The starting design is a 90-residue helical minibinder that lies across several strands and adjoining loops of its target, the single-stranded DNA-binding protein from Nocardioides. All structures and binding outcomes here are computed rather than measured.

Target sequence: MLNNTTVTFAGNLVEDPELRFTPTGKAVADFRVLVNRRTKNEDGEYVDAEPTGHSCTLWEKQAEHLAESGRKGDRVMVTGQLVTESYHDRDSGEKRYKTRIQVDEVGLSLAWKPARVITA

Starting design: MTLRERMQKKFNELFKFFRKTKDFEKIEEFFNELSEEELEIFEEIFEESADIYEKHGANGGYPPDEDYQQEIEDFKELRKFFKKWRKENQ

The predicted pose of the binder on its target:
């Protein structure tokens, strides 16, 4: 059995998705989703909490479609796999870790605005 | 089509050819035919592609297909060859 950490969330695109292509033509989109949170204080009132940010990677046809359809500020729903990536700090050489979402599927949320499928 | 777009297409064709053949002699012949301006554009393309592979290359989750790790290794090999050839032909 694979030990996956599957996550689902909705939030807003921080900026337009960045679309790039490998030399073999594989599309990849990088984008960041900000999930705003509210918590209940002692008086029972909901107040803003620190947002949760997700750095997302999406491949192939969905990446191209997202780059065409999604813009800064748009609300999206994402499901994917939470993974840890390592790198070496350029200055110190120490091994560091970051998390990313390897996206299985992304969609425009209709919670606040209507949307239409782009047709030929 | 801009020069940069034409060079991107040439690069992609060259990389696919290299992956199939590993024919360094033909690769070198191709490099020898490029102008200095074209070689500078190839340098940029190599670095941009390297950035993609470094950012999305190591692991973990789902690669776009089964061949992706081999693609990365082939790219590294071609890039190493280009850098060596460039240094020797300055």
């Amino acid at each position: 059995m694979l030990n996956n950490t599957t996550v689902t969330f909705a939030g807003n695109l921080v900026e337009d998705p960045e679309l790039r292509f490998t030399p073999t033509g594989k599309a990849v989109a990088d984008f960041r989703v900000l999930v705003n949170r509210r918590t209940k204080n002692e008086d029972g009132e909901y107040v803003d909490a620190e947002p949760t940010g997700h750095s997302c990677t999406l491949w192939e046809k969905q990446a191209e479609h997202l780059a065409e359809s999604g813009r800064k500020g748009d609300r999206v729903m994402v499901t994917g796999q939470l993974v840890t990536e390592s790198y070496h700090d350029r200055d110190s050489g120490e091994k560091r870790y970051k998390t990313r979402i390897q996206v299985d599927e992304v969609g425009l949320s209709l919670a606040w605005k209507p949307a239409r499928v782009i047709t030929a | 089509m801009t020069l940069r777009e034409r060079m991107q297409k040439k690069f992609n064709e060259l990389f696919k050819f290299f992956r199939k053949t590993k024919d360094f002699e033909k690769i070198e012949e191709f490099f020898n035919e490029l102008s200095e301006e074209e070689l500078e554009i190839f340098e940029e393309i190599f670095e941009e592609s390297a950035d993609i592979y470094e950012k999305h290359g190591a692991n973990g989750g789902y690669p776009p297909d089964e061949d992706y790790q081999q693609e990365i290794e082939d790219f590294k090999e071609l890039r190493k060859f280009f850098k060596k050839w460039r240094k020797e032909n300055q």

The binder's Phe11, Asn12 and Phe15 in helix 1, with Ser49 and Tyr53 in helix 3, gather around Pro23 in a target loop. Binder Asp51 and Ile52 meet target Arg20, while binder His56 hydrogen-bonds to target Asp30. In the loop after helix 3, Tyr62 rests on target Gln81, and Pro64 on target Lys26 and Trp59. From helix 4, Tyr68 also reaches that pair, and Glu71 hydrogen-bonds to target Thr22 and Thr24. This design is the first baseline, the best design so far, against which each step is judged.

What's the binding verdict on Ser49Leu + Ile52Gln? Unfavorable: predicted binding is much weaker. In the baseline, these helix 3 residues lie against target Pro23 and Arg20, respectively. The variant cannot be placed reliably, so its contacts are unknown. Leucine may crowd the proline, or glutamine may be too polar for the arginine's hydrocarbon stem.

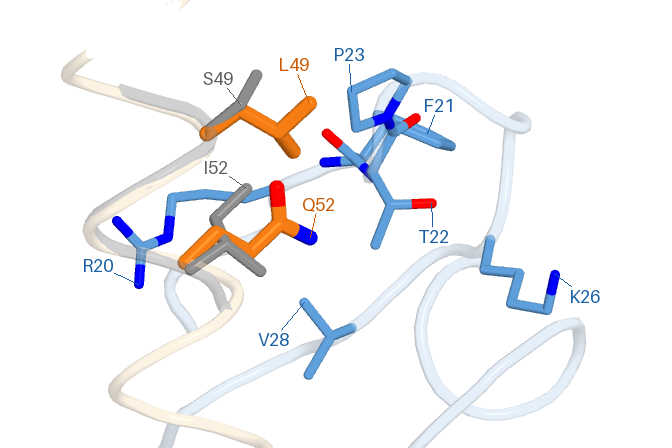
Ser49Leu + Ile52Gln is overlaid on the baseline pose, with old side chains gray, new ones orange and target residues, including Arg20 and Pro23, blue. Each close-up shows one of several predicted models, with close polar atoms joined by dashes; some don't hold up in repeat predictions, and the text doesn't count them.

Does the Asn12Ile + Pro64Gln + Glu71Leu variant gain or lose affinity? It is predicted to lose affinity. Binder residue 12 moves from target Pro23 to Gly25, and residue 64 lets go of target Lys26 and Trp59. Leu71 still touches target Thr24 but cannot make glutamate's hydrogen bonds or its salt bridge to Lys26. Any of these losses could contribute.

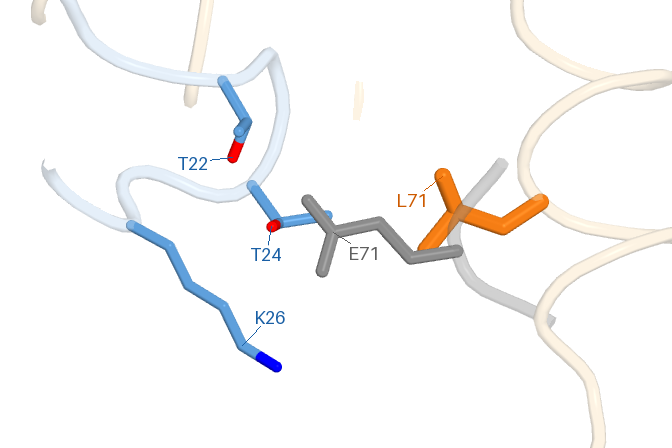
Glu71Leu is shown beside target Thr22, Thr24 and Lys26.

How does Phe15Tyr + Tyr53Met + His56Asn change affinity? It probably lowers it sharply, according to the prediction. The mutations alter the rings covering target Pro23 and remove the histidine that lies against target Val28, Thr57 and Trp59 while bonding to Asp30. No dependable pose emerges to show which change matters.

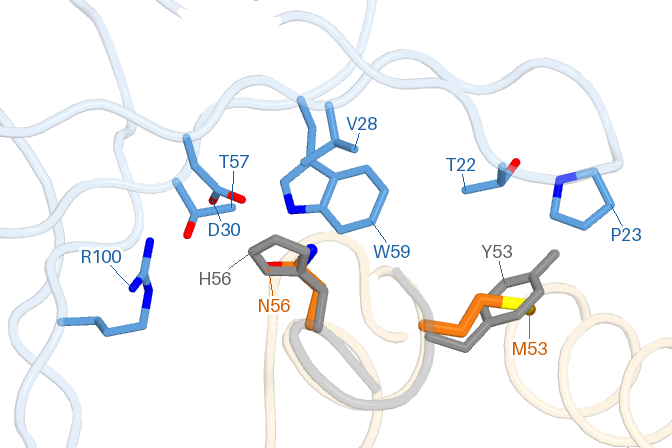
His56Asn and Tyr53Met appear with target Pro23, Asp30 and Trp59.

How would you characterise the outcome of Asp51Glu + Asp65Tyr + Gln69Glu? Predicted binding improves, and this variant becomes the baseline. In the binder's loop, Asp65 pairs with target Lys26 but sits near the like-charged Glu60. Tyrosine instead packs against both and against target Trp59, while binder Asn59 gains hydrogen bonds to target Trp59 and Gln102.

Binder Glu51 only grazes target Arg20, Glu71 loses its salt bridge, and residue 69 has no lasting contact before or after. Better packing and less repulsion at position 65 plausibly outweigh the lost ion pairs, though this step does not isolate that mutation.

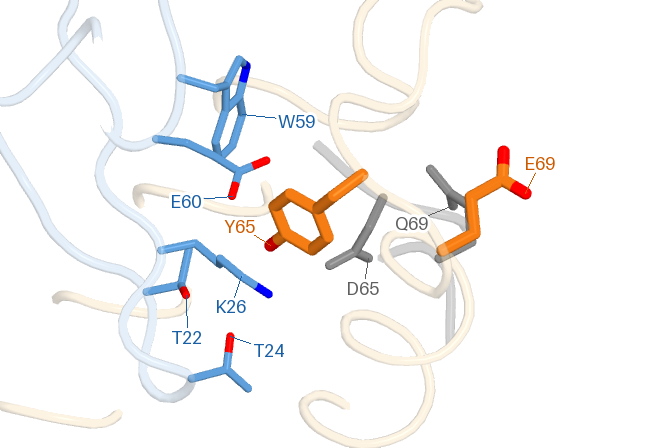
Asp65Tyr and Gln69Glu are drawn with target Lys26, Trp59 and Glu60.

Were the binder to carry Asn12Gln + Tyr65Asp, how would it fare? It is expected to do worse than the baseline. The restored aspartate makes none of tyrosine's contacts, and Gln12 touches target Gly25 instead of Pro23. The binder shifts, and its Asn59 loses the hydrogen bond to target Trp59, suggesting that the tyrosine helps seat the loop.

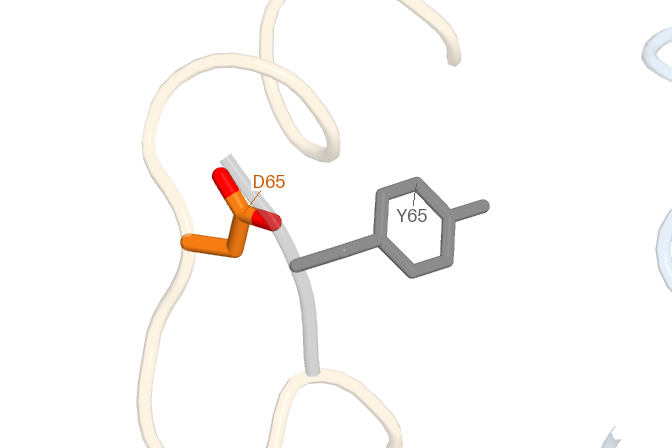
Tyr65Asp is shown with the old binder overlaid on the new pose and no target residue near enough to draw.

What's the verdict on Glu51His + Tyr65Leu? Unfavorable: modelled binding is weaker. His51 gives up a marginal contact with target Arg20. Leu65 keeps target Trp59 and Glu60 but misses Lys26, and binder Asn59 parts from target Trp59. Despite new contacts elsewhere, leucine may be an incomplete substitute for a broad, flat ring.

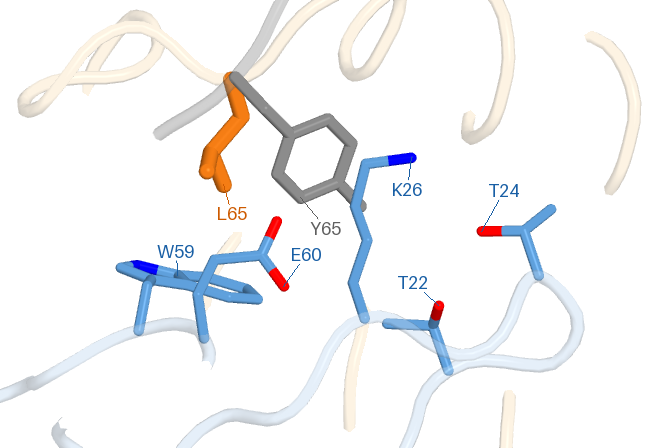
Tyr65Leu appears with target Lys26, Trp59 and Glu60.

Does Pro64Ser + Glu71Arg gain or lose affinity? It loses a great deal of predicted affinity, and no trustworthy pose is found. In the baseline, Pro64 leans on target Trp59 and Glu71 bonds to target Thr22 and Thr24. Serine may loosen the binder's loop, while arginine replaces a hydrogen-bond acceptor with a positive charge near target Lys26.

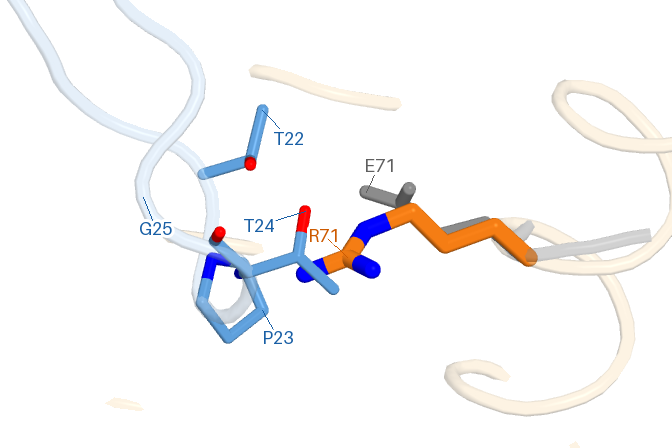
Glu71Arg is overlaid on the baseline pose beside target Thr22 and Thr24.

How does Tyr62Ser + Pro64Tyr change affinity? Computed affinity falls steeply. Binder residue 62 leaves target Asn4, Gln81 and Val83 for Trp59, while residue 64 leaves Trp59 for target Lys26 and Glu60. Binder Tyr65 loses its hold on Lys26 and Trp59, so the loop appears to rearrange at the expense of its existing packing.

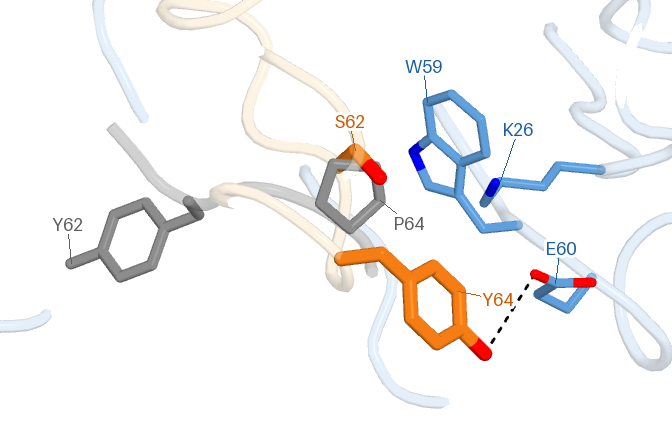
Tyr62Ser + Pro64Tyr is shown near target Lys26, Trp59 and Glu60, with the old binder overlaid on the new pose.

What is the binding outcome of Phe11Ser + Tyr53Ser + Tyr62His? Predicted binding is severely impaired. The serines scarcely reach target Pro23, which both rings cover in the baseline, and His62 drops tyrosine's contacts with target Asn4, Gln81 and Val83. Lost nonpolar packing at both patches is a likely cause.

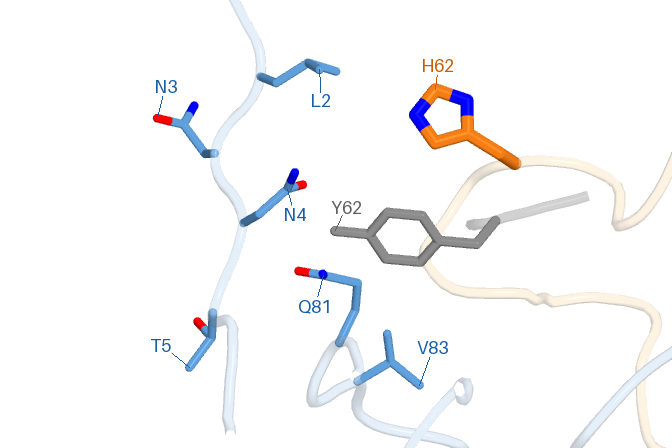
Tyr62His is drawn with target Asn4, Gln81 and Val83.

Were the binder to carry Tyr53Phe + Tyr65Phe, how would it compare? It is predicted to fare worse than the baseline. Each ring loses only its hydroxyl: Phe53 still meets target Thr22 and Pro23, and Phe65 still meets target Lys26, Trp59 and Glu60. The contacts do not explain the decline.

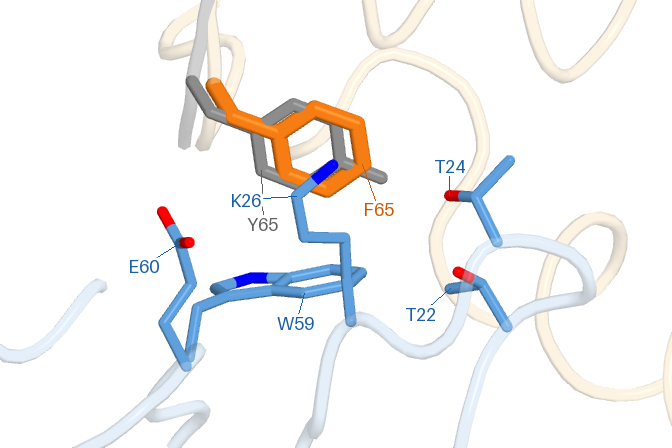
Tyr65Phe appears beside target Lys26, Trp59 and Glu60.

What's the binding verdict on Phe11Asn + Asn12Glu + Glu51Gln? Unfavorable: weaker binding is expected. Both helix 1 positions go from packing against target Pro23 to merely brushing it, while residue 51 stays at the fringe of target Arg20. Thinner cover over the proline seems the likelier cost.

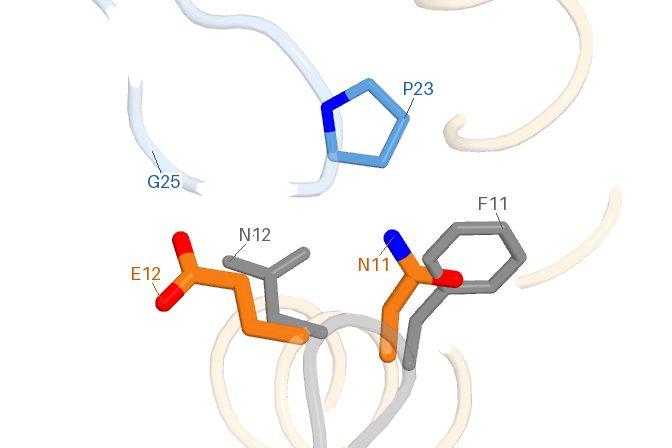
Phe11Asn and Asn12Glu are shown with target Pro23 and Gly25.

Does the Ile52Ala + Tyr62Phe + Pro64Leu variant gain or lose affinity? It loses heavily in the prediction, and its placement is uncertain. Alanine offers target Arg20 less surface, phenylalanine lacks a hydroxyl to bond with target Asn4, and leucine removes proline's backbone constraint beside target Trp59. Their effects cannot be separated here.

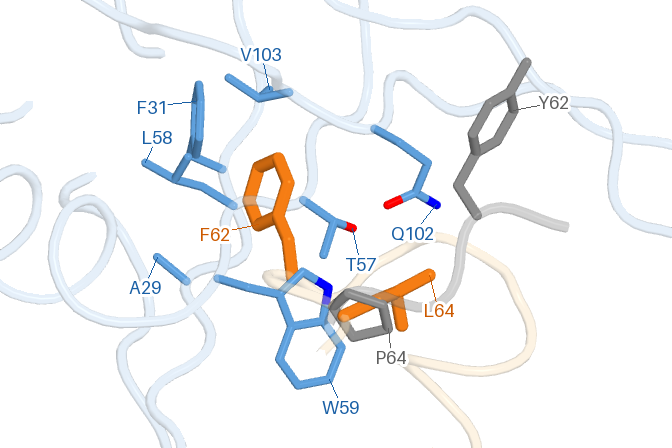
Tyr62Phe and Pro64Leu are overlaid on the baseline pose, with target Thr57, Trp59 and Gln102.

How does Phe11Tyr + Tyr62Phe + Pro64Leu change affinity? It probably lowers it greatly, with the prediction again giving no reliable pose. Binder Ile52 is intact this time, and the ring at position 11, beside target Pro23 in the baseline, gains a hydroxyl. The loop mutations shared with the previous step are the natural suspects, though neither is tested alone.

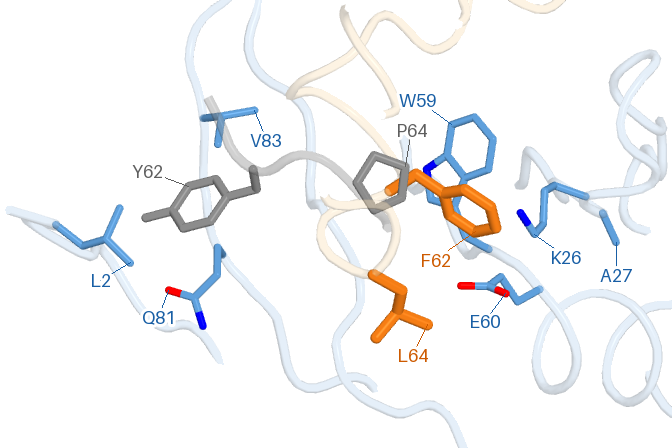
Tyr62Phe and Pro64Leu are overlaid on the baseline pose, with target Trp59, Gln81 and Val83.

How would you characterise the outcome of Phe15Arg + Tyr53Glu? Modelled binding is badly impaired. Arg15 hydrogen-bonds to the backbone of target Pro23 and Thr24 but stops packing on the proline, and Glu53 loses target Thr22. The binder shifts, pulling its Phe11 and Asn12 off Pro23. Charged side chains seem poor replacements for rings around this nonpolar residue.

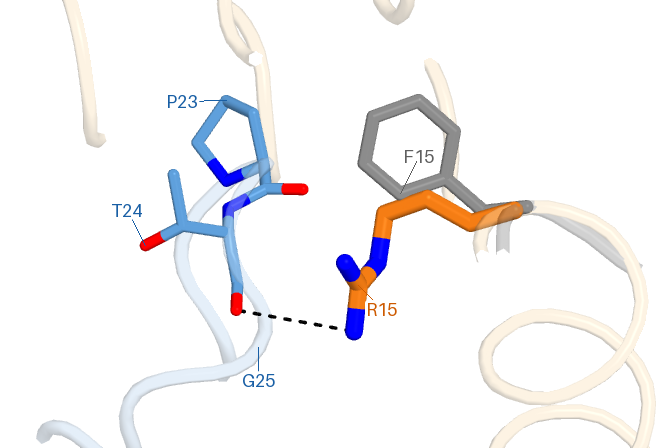
Phe15Arg is shown near target Pro23 and Thr24, with the old binder overlaid on the new pose.

Were the binder to carry Phe15His + Glu51Gln + Tyr53Trp, how would it fare? It is expected to do far worse than the baseline. His15 keeps target Pro23 but loses Thr24, Trp53 retains tyrosine's partners, and residue 51 still skims target Arg20. Such modest contact changes do not account for so large a drop.

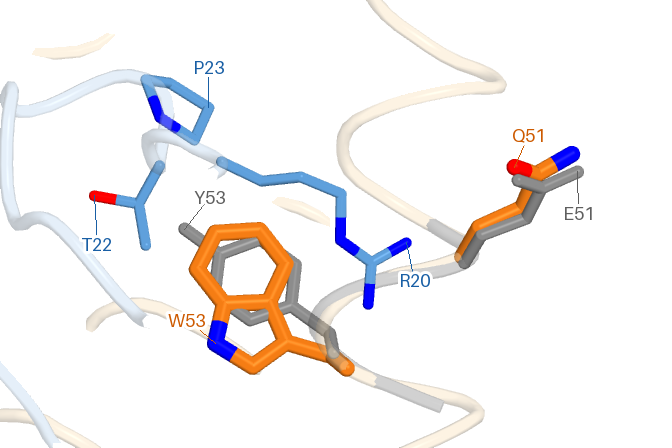
Tyr53Trp and Glu51Gln appear with target Arg20, Thr22 and Pro23.

What's the verdict on Ile45Leu + His56Tyr + Tyr65Asp? Unfavorable: computed binding is much weaker. Binder residue 45 stays off the interface, and Tyr56 preserves histidine's contacts, including the bond to target Asp30. Asp65, however, disengages, and binder Asn59 loses target Trp59 and Gln102. This echoes the earlier return to aspartate, although the other mutations may add to the cost.

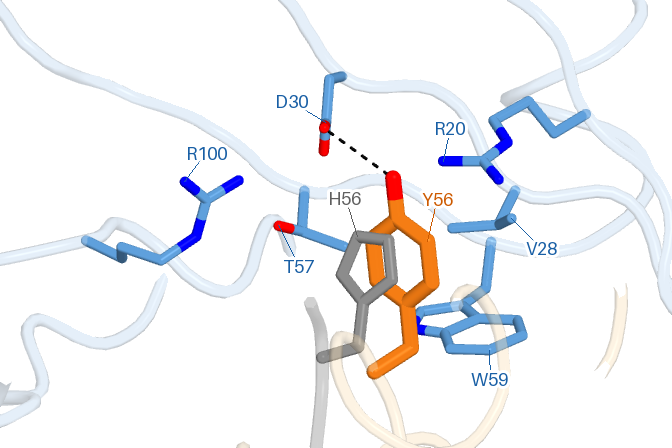
His56Tyr is drawn with target Val28, Asp30, Thr57 and Trp59.

Does Ile52Leu + Tyr62Ile gain or lose affinity? It gains predicted affinity and becomes the baseline. Leu52 keeps the packing on target Arg20. Ile62 gives up target Asn4 but lies against Gln81, Val83 and now Gln102, where a branched, nonpolar side chain may fit more snugly.

Binder Lys55 also trades the company of target Arg20 and Arg100, both like charges, for a salt bridge with target Glu18. Binder Glu48 gains a backbone hydrogen bond with target Arg20, and binder Lys16 reaches target Thr24. Either mutation could be behind these adjustments.

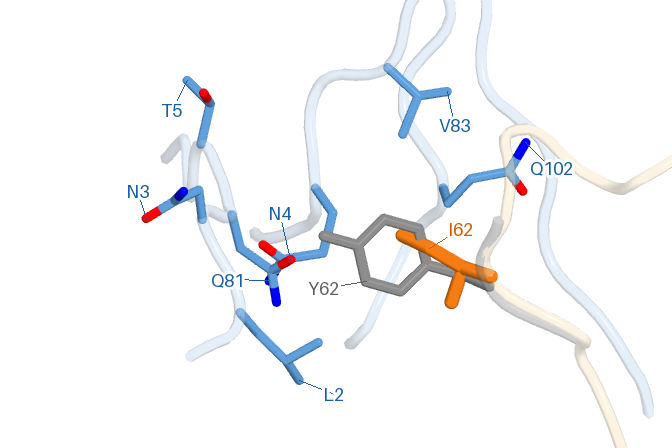
Tyr62Ile appears with target Asn4, Gln81, Val83 and Gln102.

How does Lys16His + Tyr68Glu change affinity? It is predicted to lower it sharply. Binder residue 16 loses target Thr24, residue 68 loses target Trp59, and the binder settles into a different position without its Glu48 backbone bond. Glutamate is plausibly a poor substitute for a ring against tryptophan, especially near the target's acidic Glu60.

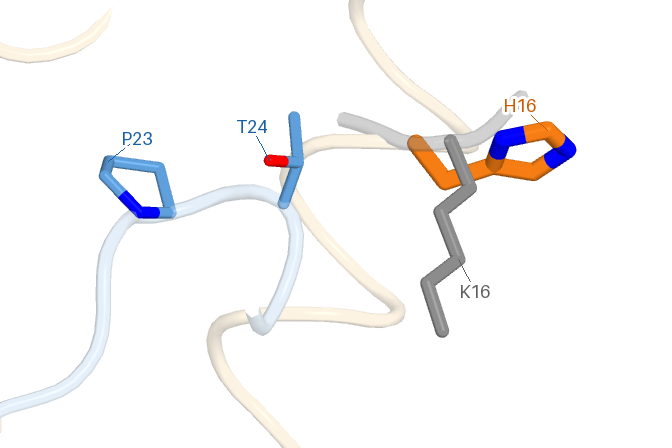
Lys16His is shown with target Pro23 and Thr24.

The best design overall carries Asp51Glu + Ile52Leu + Tyr62Ile + Asp65Tyr + Gln69Glu. It has a confidently modelled interface and is predicted to bind better than the start.

Final design: MTLRERMQKKFNELFKFFRKTKDFEKIEEFFNELSEEELEIFEEIFEESAELYEKHGANGGIPPYEDYEQEIEDFKELRKFFKKWRKENQ

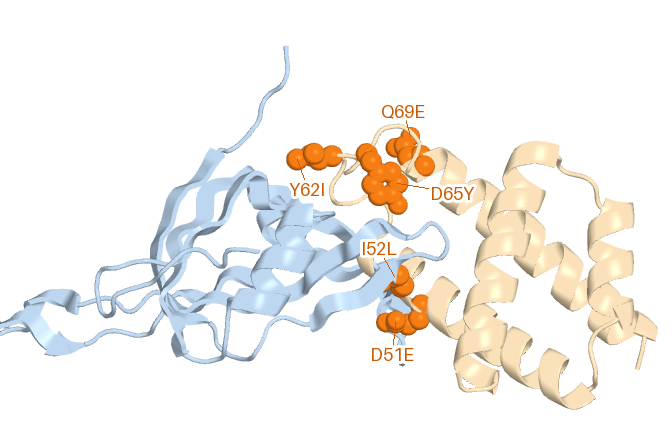
The whole final complex shows the target in pale blue and the binder in pale orange, with side chains that differ from the start as orange spheres.

The predictions favor a binder that covers both Pro23 and Trp59 of the target, although every step combines mutations, so preferences at single positions are inferences. Around Pro23, they favor the binder's aromatic Phe11, Phe15 and Tyr53, with the smaller Asn12 and Ser49 alongside. Around Trp59, they favor binder His56, Pro64, Tyr65 and Tyr68, with Asn59 supplying hydrogen bonds. Aliphatic side chains appear to suit binder position 52, against target Arg20, and position 62, against target Gln81, Val83 and Gln102. Polar partners complete the interface: binder Glu71 for target Thr22 and Thr24, binder Glu51 for target Arg20, and binder Lys55 and His56 for the target's acidic Glu18 and Asp30 patch.

The predictions disfavor small or charged replacements for the binder's rings around Pro23 and Trp59, including acids at positions 65 and 68, and every variant that gives up its Pro64 or Glu71. Even exchanging one ring for another calls for caution, since keeping the same contacts does not guarantee the same predicted affinity.